Nanobody binding to a bacterial nucleotidyltransferase

The target was a nucleotidyltransferase from the Bacteroidota/Chlorobiota group, and the chain used may represent one domain of it.

Target sequence: MKELLQYVCSQLEQHQIPYMISGSVAMSVYTVPRFTRDIDLIVVLQEQDAAVLESIFSRGFYFHRPSVDEEISRSGFFNVIDDSSGYKIDFVLRKQEPFRQIEFERKRRDIVYGIEAWVVSVEDLILSKIIWIQDYQSGQQKVDIEHLIADNELDMNYINEWVNRLNLNTFNLL

Starting nanobody (VHH): QVQLVESGGGLVQAEGSLRLSCLVSGDALRRNPAGWYRQAPGKQREFVARIMKSGSTVYADSVRGRFTISKDNSKKTLYLQMGSLQPEDTAVYYCRLQGKEPYWGQGTQVTVSS

This is the structural model for those sequences.
Amino acid sequence: MKELLQYVCSQLEQHQIPYMISGSVAMSVYTVPRFTRDIDLIVVLQEQDAAVLESIFSRGFYFHRPSVDEEISRSGFFNVIDDSSGYKIDFVLRKQEPFRQIEFERKRRDIVYGIEAWVVSVEDLILSKIIWIQDYQSGQQKVDIEHLIADNELDMNYINEWVNRLNLNTFNLL
Amino acid sequence: QVQLVESGGGLVQAEGSLRLSCLVSGDALRRNPAGWYRQAPGKQREFVARIMKSGSTVYADSVRGRFTISKDNSKKTLYLQMGSLQPEDTAVYYCRLQGKEPYWGQGTQVTVSS
Repeated sequence: MKELLQYVCSQLEQHQIPYMISGSVAMSVYTVPRFTRDIDLIVVLQEQDAAVLESIFSRGFYFHRPSVDEEISRSGFFNVIDDSSGYKIDFVLRKQEPFRQIEFERKRRDIVYGIEAWVVSVEDLILSKIIWIQDYQSGQQKVDIEHLIADNELDMNYINEWVNRLNLNTFNLL
Repeated sequence: QVQLVESGGGLVQAEGSLRLSCLVSGDALRRNPAGWYRQAPGKQREFVARIMKSGSTVYADSVRGRFTISKDNSKKTLYLQMGSLQPEDTAVYYCRLQGKEPYWGQGTQVTVSS
């Protein structure tokens, strides 16, 4: 995990590609980590960045350029697989919705698996997981939210503002 | 502004024990995750242990079973009990308080002689 994360984050920063770590890897900053083989990155990409990504992932990775080109054009998502470890790097294009823009603007510099990197805020990670469970009530996502709440001092006014703006069901987790 | 002051470092023989302390100003230790990092000469700073607001703990694999992190909110002090010390544990140990902005102590030297 550490060496792969170091490589990916340093290469994205070197090429001035904006990114933010989210998901289970970001969880490790704020609470007791759980095993994951997925690295979730929110990114801002332009069409010309596909060639840069291809050079970054040219050796030792599964990288499918036509899929990457397609997903960039439609603001979707794609993955890259590290052949040696089997870790999957999920690149999610930042969406235009106001919450997603503010979430990305609020990214923080912190230590993630011993590496200095950009990571989602704890409040926005909680909000993202609440958004996720609107469509599918995963038991694991609810447990994750509970751990994030228990382990961190939170700006509850900020969280409640977005719960109201997005009309979210919190399932009594807040 | 939060201040962190480490103490308890020193020279110890291999297989020995040492207890580090970190005094944290204000109420910040009760409200935030806190932990220990270390940096050996010529190496990058590495994670050692963290204790969450809830009291849950996380350890680096290299220290699991030998080191114990704890805190006393009434004394505003974070602790690292280090046992079965080996020469590779020689480093400057830093206290860190997590929050909206992270705070670091100045560090305390631990030297383990063979």

The site comprised three stretches of the target: a helix and loop from Ser28 to Pro33, a strand from Arg108 to Ile111, and a second helix and loop bearing His147 and Ala150 to Glu153. Residues are numbered sequentially along each chain, without an antibody numbering scheme. Each round edited the parent sequence, meaning the best nanobody up to that point. All structures and binding outcomes were computational estimates, and none was measured.

Round 1. R31K/S54Q decreased predicted affinity. In the parent sequence, Arg31 of CDR1 formed a salt bridge with target Glu153, while Ser54 of CDR2 lay against target Ala150 and hydrogen-bonded to Asp151. The edited nanobody could not be placed reliably on the target, so no new contacts were available to explain the loss.

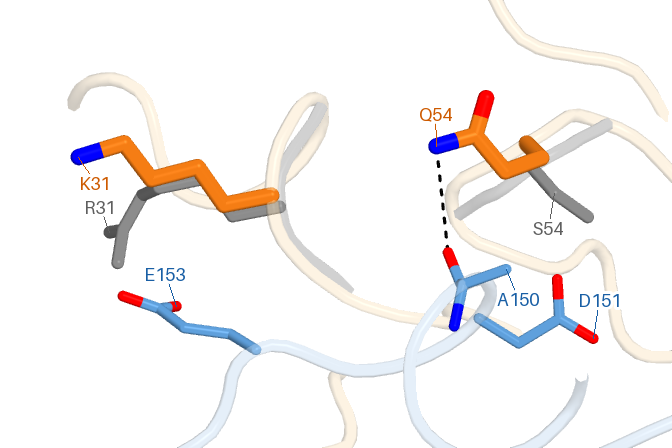
R31K/S54Q near target Ala150, Asp151 and Glu153, with old side chains in gray, new ones in orange and target residues in blue. Dashes in these pictures mark polar contacts in a single prediction; the description keeps to bonds found in a majority of the models.

Round 2. With S56R, predicted affinity was higher. Ser56 of CDR2 had only grazed target Val32, whereas the arginine rested against Val32 and His147 and formed a salt bridge with target Asp151. Its length probably let it cover more surface while bringing a positive charge to the carboxylate. The edit was carried forward.

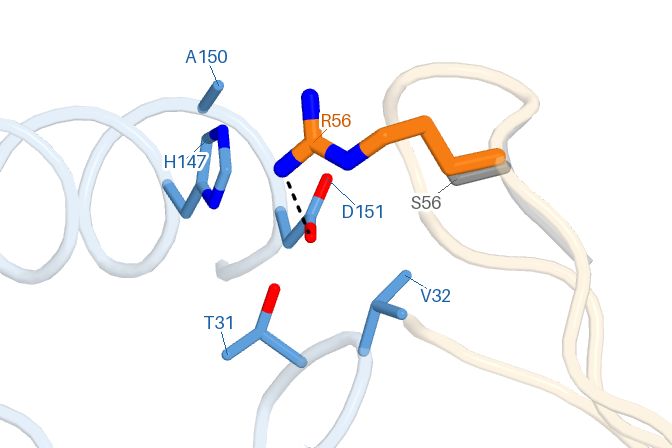
S56R beside target Val32, His147 and Asp151.

Round 3. The CDR3 pair G99A/P102N was favored by the calculation. Binder Pro102 had made no lasting contact, but Asn102 hydrogen-bonded to target Asp110, using an amide that proline lacks. Meanwhile, the backbone hydrogen bond from binder Gly99 to target Arg108 gave way to a marginal contact from Ala99. The new bond to Asp110 was a plausible source of the gain, although the edits were not tested separately. Both were kept.

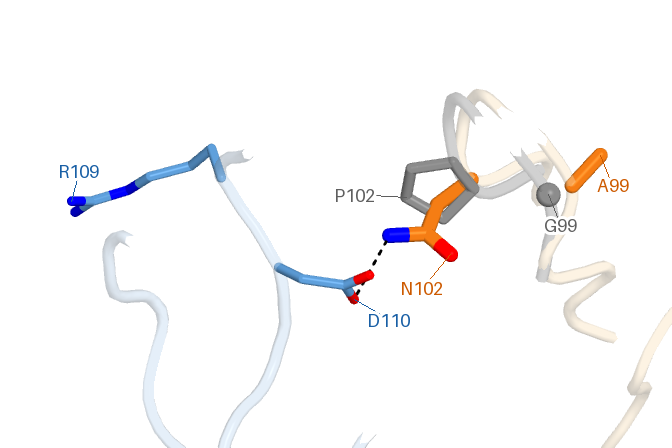
G99A/P102N with target Arg109 and Asp110.

Round 4. R30S/R56I gave much lower predicted affinity and was discarded. Position 30 of CDR1 had no persistent target contact with either side chain. Binder Ile56 only brushed target Val32, giving up the His147 contact and the Asp151 salt bridge. Nearby, binder Met52 and Ser54 lost their packing against target Val32 and Ala150, respectively. These changes pointed to CDR2, but a contribution from R30S could not be excluded.

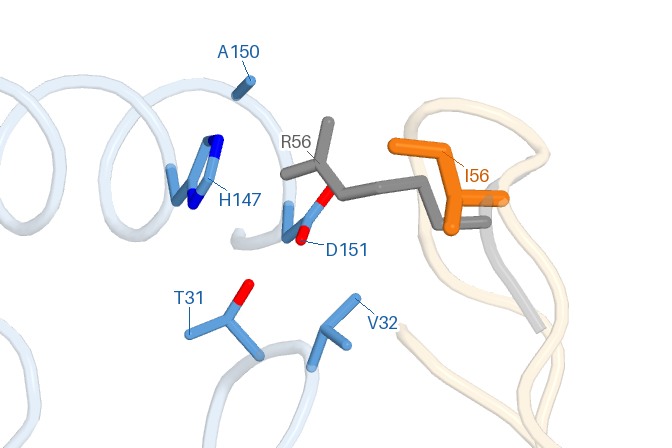
R56I near target Val32, His147, Ala150 and Asp151.

Round 5. A28L/M52F increased predicted affinity. Met52 of CDR2 had contacted target Thr31, Val32 and Asp151, and Phe52 retained these and added Tyr30. The broad aromatic ring may have better filled the space between the two helix-and-loop stretches, even though binder Arg50 lost its hydrogen bond to the backbone of target Thr31. Neither alanine nor leucine at binder position 28 engaged the target consistently, and that edit's share was unresolved. Both edits entered the parent sequence.

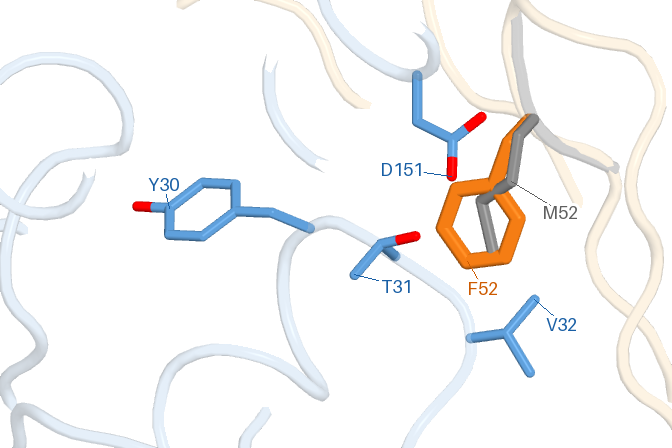
M52F with target Tyr30, Thr31, Val32 and Asp151.

Round 6. R96G was strongly disfavored by the calculation. Arg96 of CDR3 had formed a salt bridge with target Asp110, and glycine offered nothing in its place. Hydrogen bonds shifted elsewhere: target Arg108 exchanged binder Lys100 for Ala99 and Asn102 as partners, and the backbone of binder Ser54 bonded to target Asp151. These apparently could not compensate for the lost charge pair, and glycine may also have loosened the base of the loop. Arg96 was retained.

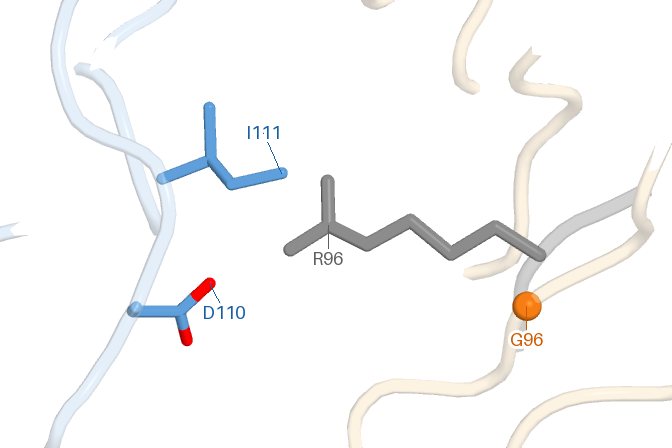
R96G beside target Asp110 and Ile111.

Round 7. With S54R/R56S, predicted affinity decreased sharply. The pair moved the arginine within CDR2, and Arg54 made its own salt bridge to target Asp151 while staying against Ala150. Binder Ser56, however, only skimmed target Val32 and Asp151 and did not reach His147. Binder Val58 also lost its packing with target Val32, and binder Lys100 and Asn102 lost hydrogen bonds to the target strand. A salt bridge to Asp151 thus seemed insufficient without the surrounding contacts, and neither edit was kept.

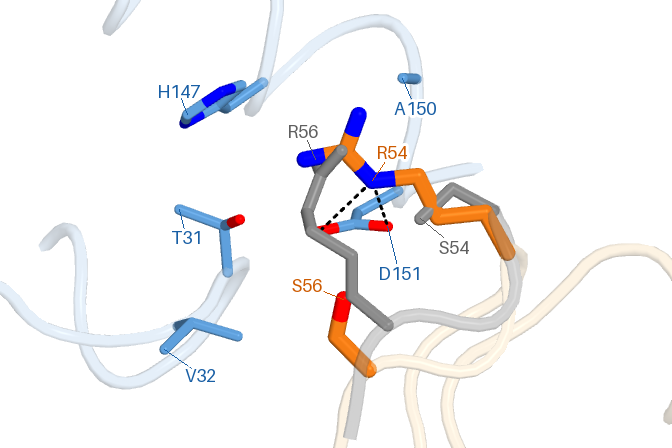
S54R/R56S near target Val32, His147, Ala150 and Asp151.

Round 8. For N32S/F52L, predicted affinity was lower than for the parent sequence, which stayed unchanged. Position 32 of CDR1 was at the fringe of target Glu153 before and after. Binder Leu52 still met target Thr31 and Asp151 but no longer Tyr30 or Val32. Binder Arg50 and Arg56 gained hydrogen bonds to target Thr31, while binder Arg31 lost its backbone bond to Glu153. The smaller side chain at position 52 was the likelier cause, though it was not isolated.

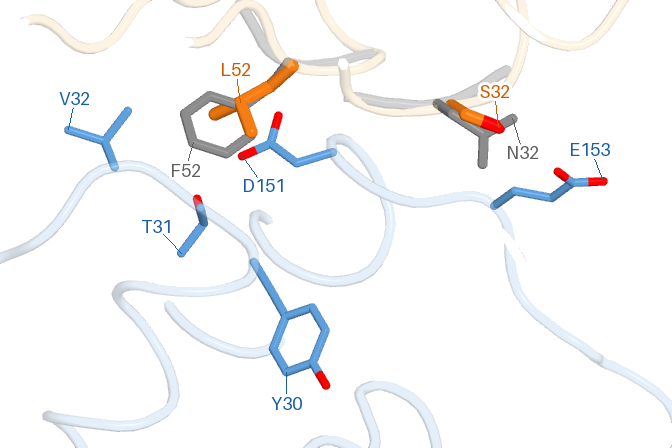
N32S/F52L with target Tyr30, Thr31, Val32, Asp151 and Glu153.

Round 9. R31H/R96Y produced a large decrease in predicted affinity and was dropped. Binder Arg31 had held target Glu153 through packing, a salt bridge and a hydrogen bond between their backbones, and His31 preserved only the packing. Binder Tyr96 made no stable contact to replace the salt bridge with target Asp110. Histidine is mostly uncharged at neutral pH and tyrosine is neutral, so the loss of both charge pairs probably outweighed new backbone hydrogen bonds from binder Ser54 and Ala99.

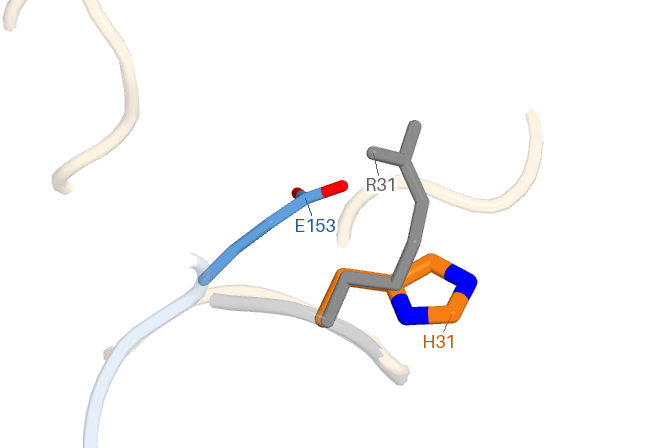
R31H beside target Glu153.

Round 10. After P33F, predicted affinity was far lower. Pro33 of CDR1 had made only glancing contact with target Asp151 and Asn152, and the variant yielded no dependable binding geometry. The contacts therefore did not explain the result. The proline, which was retained, may have shaped the loop or occupied a space too tight for phenylalanine.

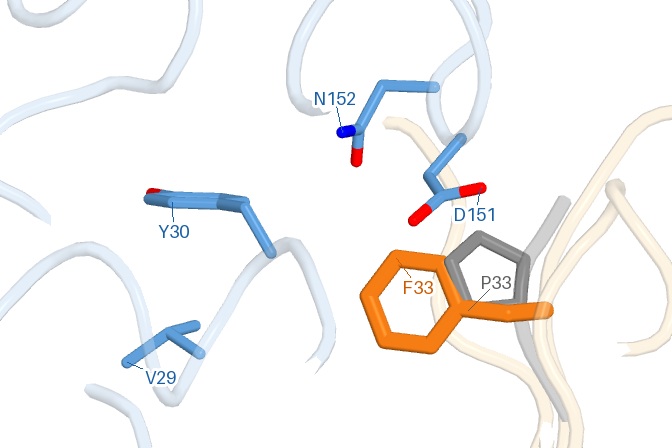
P33F near target Val29, Tyr30, Asp151 and Asn152.

Round 11. R56V was disfavored by the calculation and was not adopted. The valine still sat against target Val32, but it lacked the arginine's contact with His147 and its salt bridge to Asp151. This single edit suggested that hydrophobic contact with Val32 supplied only part of the value of binder Arg56.

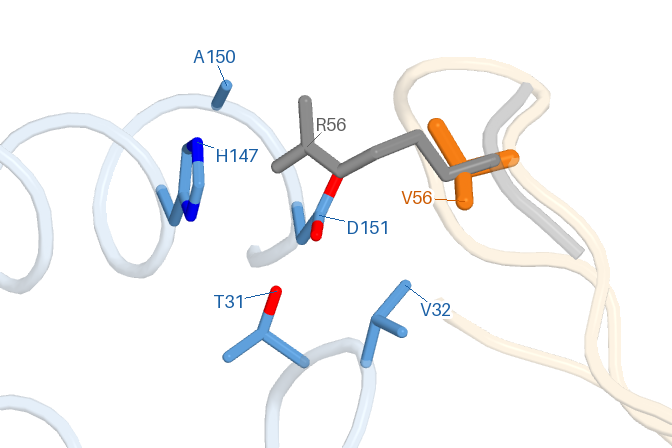
R56V with target Val32, His147 and Asp151.

Round 12. R31D/R96S decreased predicted affinity greatly. Binder Asp31 kept the packing and backbone hydrogen bond with target Glu153, but placed a negative charge beside that carboxylate. Binder Ser96 lost the link to target Asp110, while the backbone of binder Ala99 gained a hydrogen bond to target Arg108. Removing one attraction and turning another into a likely repulsion could account for the outcome. Both arginines stayed.

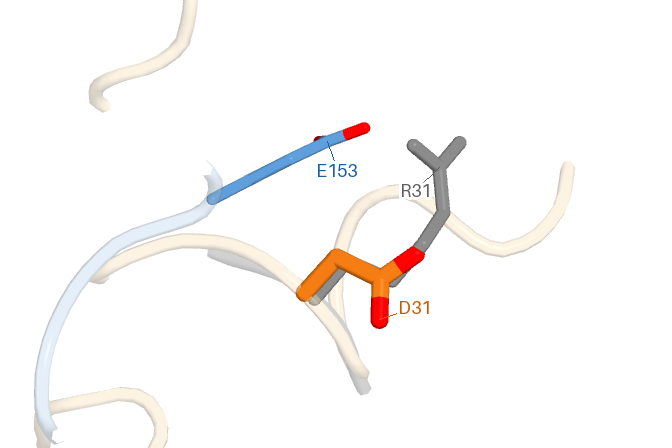
R31D beside target Glu153.

Round 13. With R50L, predicted affinity was much lower, and the edit was set aside. Arg50 of CDR2 had hydrogen-bonded to the backbone of target Ser28 and Val29, whereas leucine made no sustained contact. Backbone carbonyls near a helix end can accept hydrogen bonds from arginine, so this spot appeared to need a long donor that leucine could not mimic.

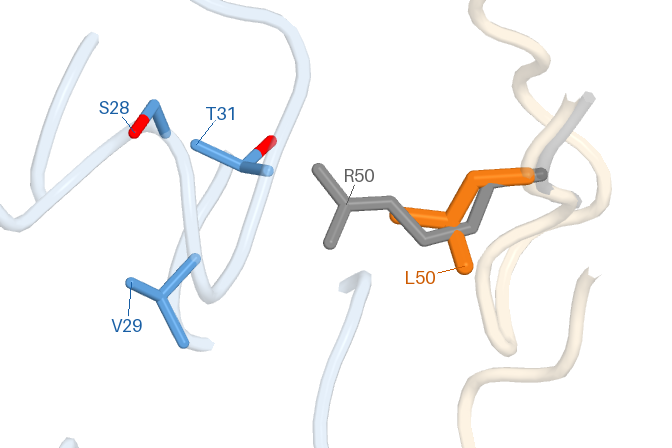
R50L near target Ser28, Val29 and Thr31.

Round 14. R56D lowered predicted affinity, leaving the parent sequence in place. The aspartate maintained contact with target Val32, but lost His147 and brought a like charge close to Asp151. As with valine, the loss of reach and positive charge probably mattered, and the result did not establish an additional cost from repulsion.

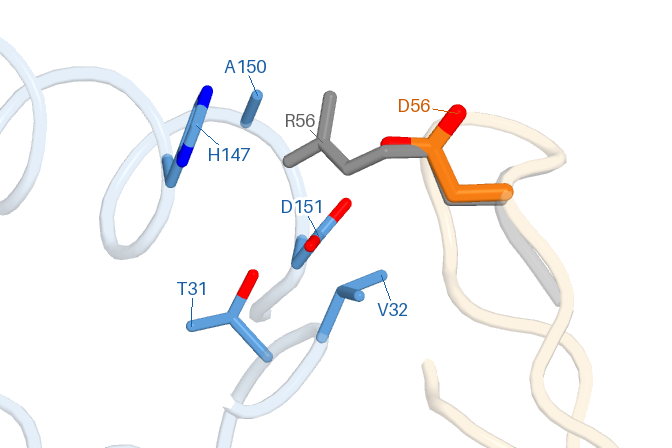
R56D with target Val32, His147 and Asp151.

Round 15. S54N/R96Y was heavily disfavored by the calculation and was not kept. Binder Asn54 made only faint contact with target Ala150 and Asp151, where serine had packed and hydrogen-bonded. Here binder Tyr96 did hydrogen-bond to target Asp110, and binder Ala99 and Asn102 added bonds to the same strand. These bonds seemed a poor substitute for the salt bridge and the serine's fit, although the two edits' costs could not be separated.

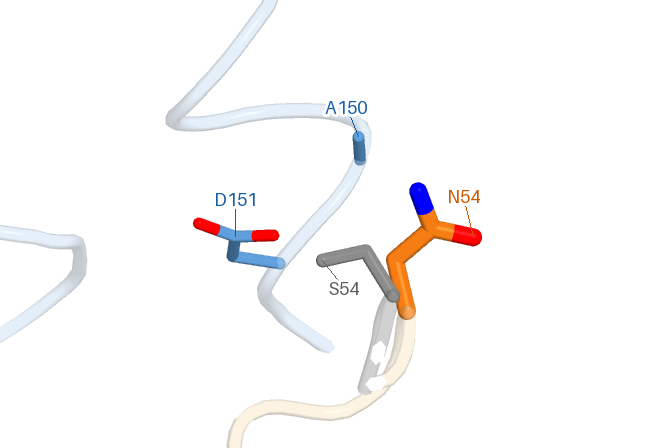
S54N beside target Ala150 and Asp151.

The best design was the parent sequence established in round 5, carrying A28L/M52F/S56R/G99A/P102N. Its predicted affinity was far higher than that of the starting nanobody, and its interface was modelled with moderate confidence.

Final sequence: QVQLVESGGGLVQAEGSLRLSCLVSGDLLRRNPAGWYRQAPGKQREFVARIFKSGRTVYADSVRGRFTISKDNSKKTLYLQMGSLQPEDTAVYYCRLQAKENYWGQGTQVTVSS

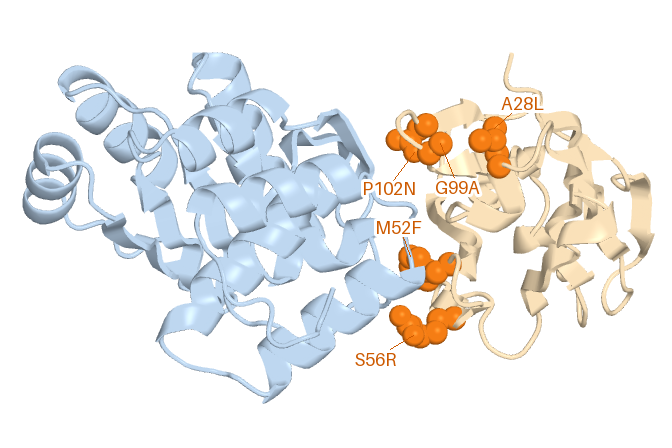
The final complex, with the target in pale blue, the binder in pale orange and side chains that differ from the start as orange spheres.

Overall, the predictions favored long, positively charged side chains facing the target's acidic residues: binder Arg96 at Asp110, Arg56 at Asp151 and Arg31 at Glu153. Single edits supported the first two, while Arg31 was changed only in pairs. They also favored binder Arg50 as a hydrogen-bond donor to the target backbone at Ser28 and Val29. Paired edits suggested an aromatic ring at binder position 52 against target Tyr30 to Val32, a small polar residue at 54, and a hydrogen-bonding side chain at 102 facing target Asp110. Binder Tyr37 and Trp104 on target Ile111, and binder Val58 on target Val32 and Pro33, provided hydrophobic contacts that were never varied. The predictions argued against neutral or acidic replacements for the interface arginines, moving the arginine from position 56 to 54, and putting a bulky ring in place of binder Pro33.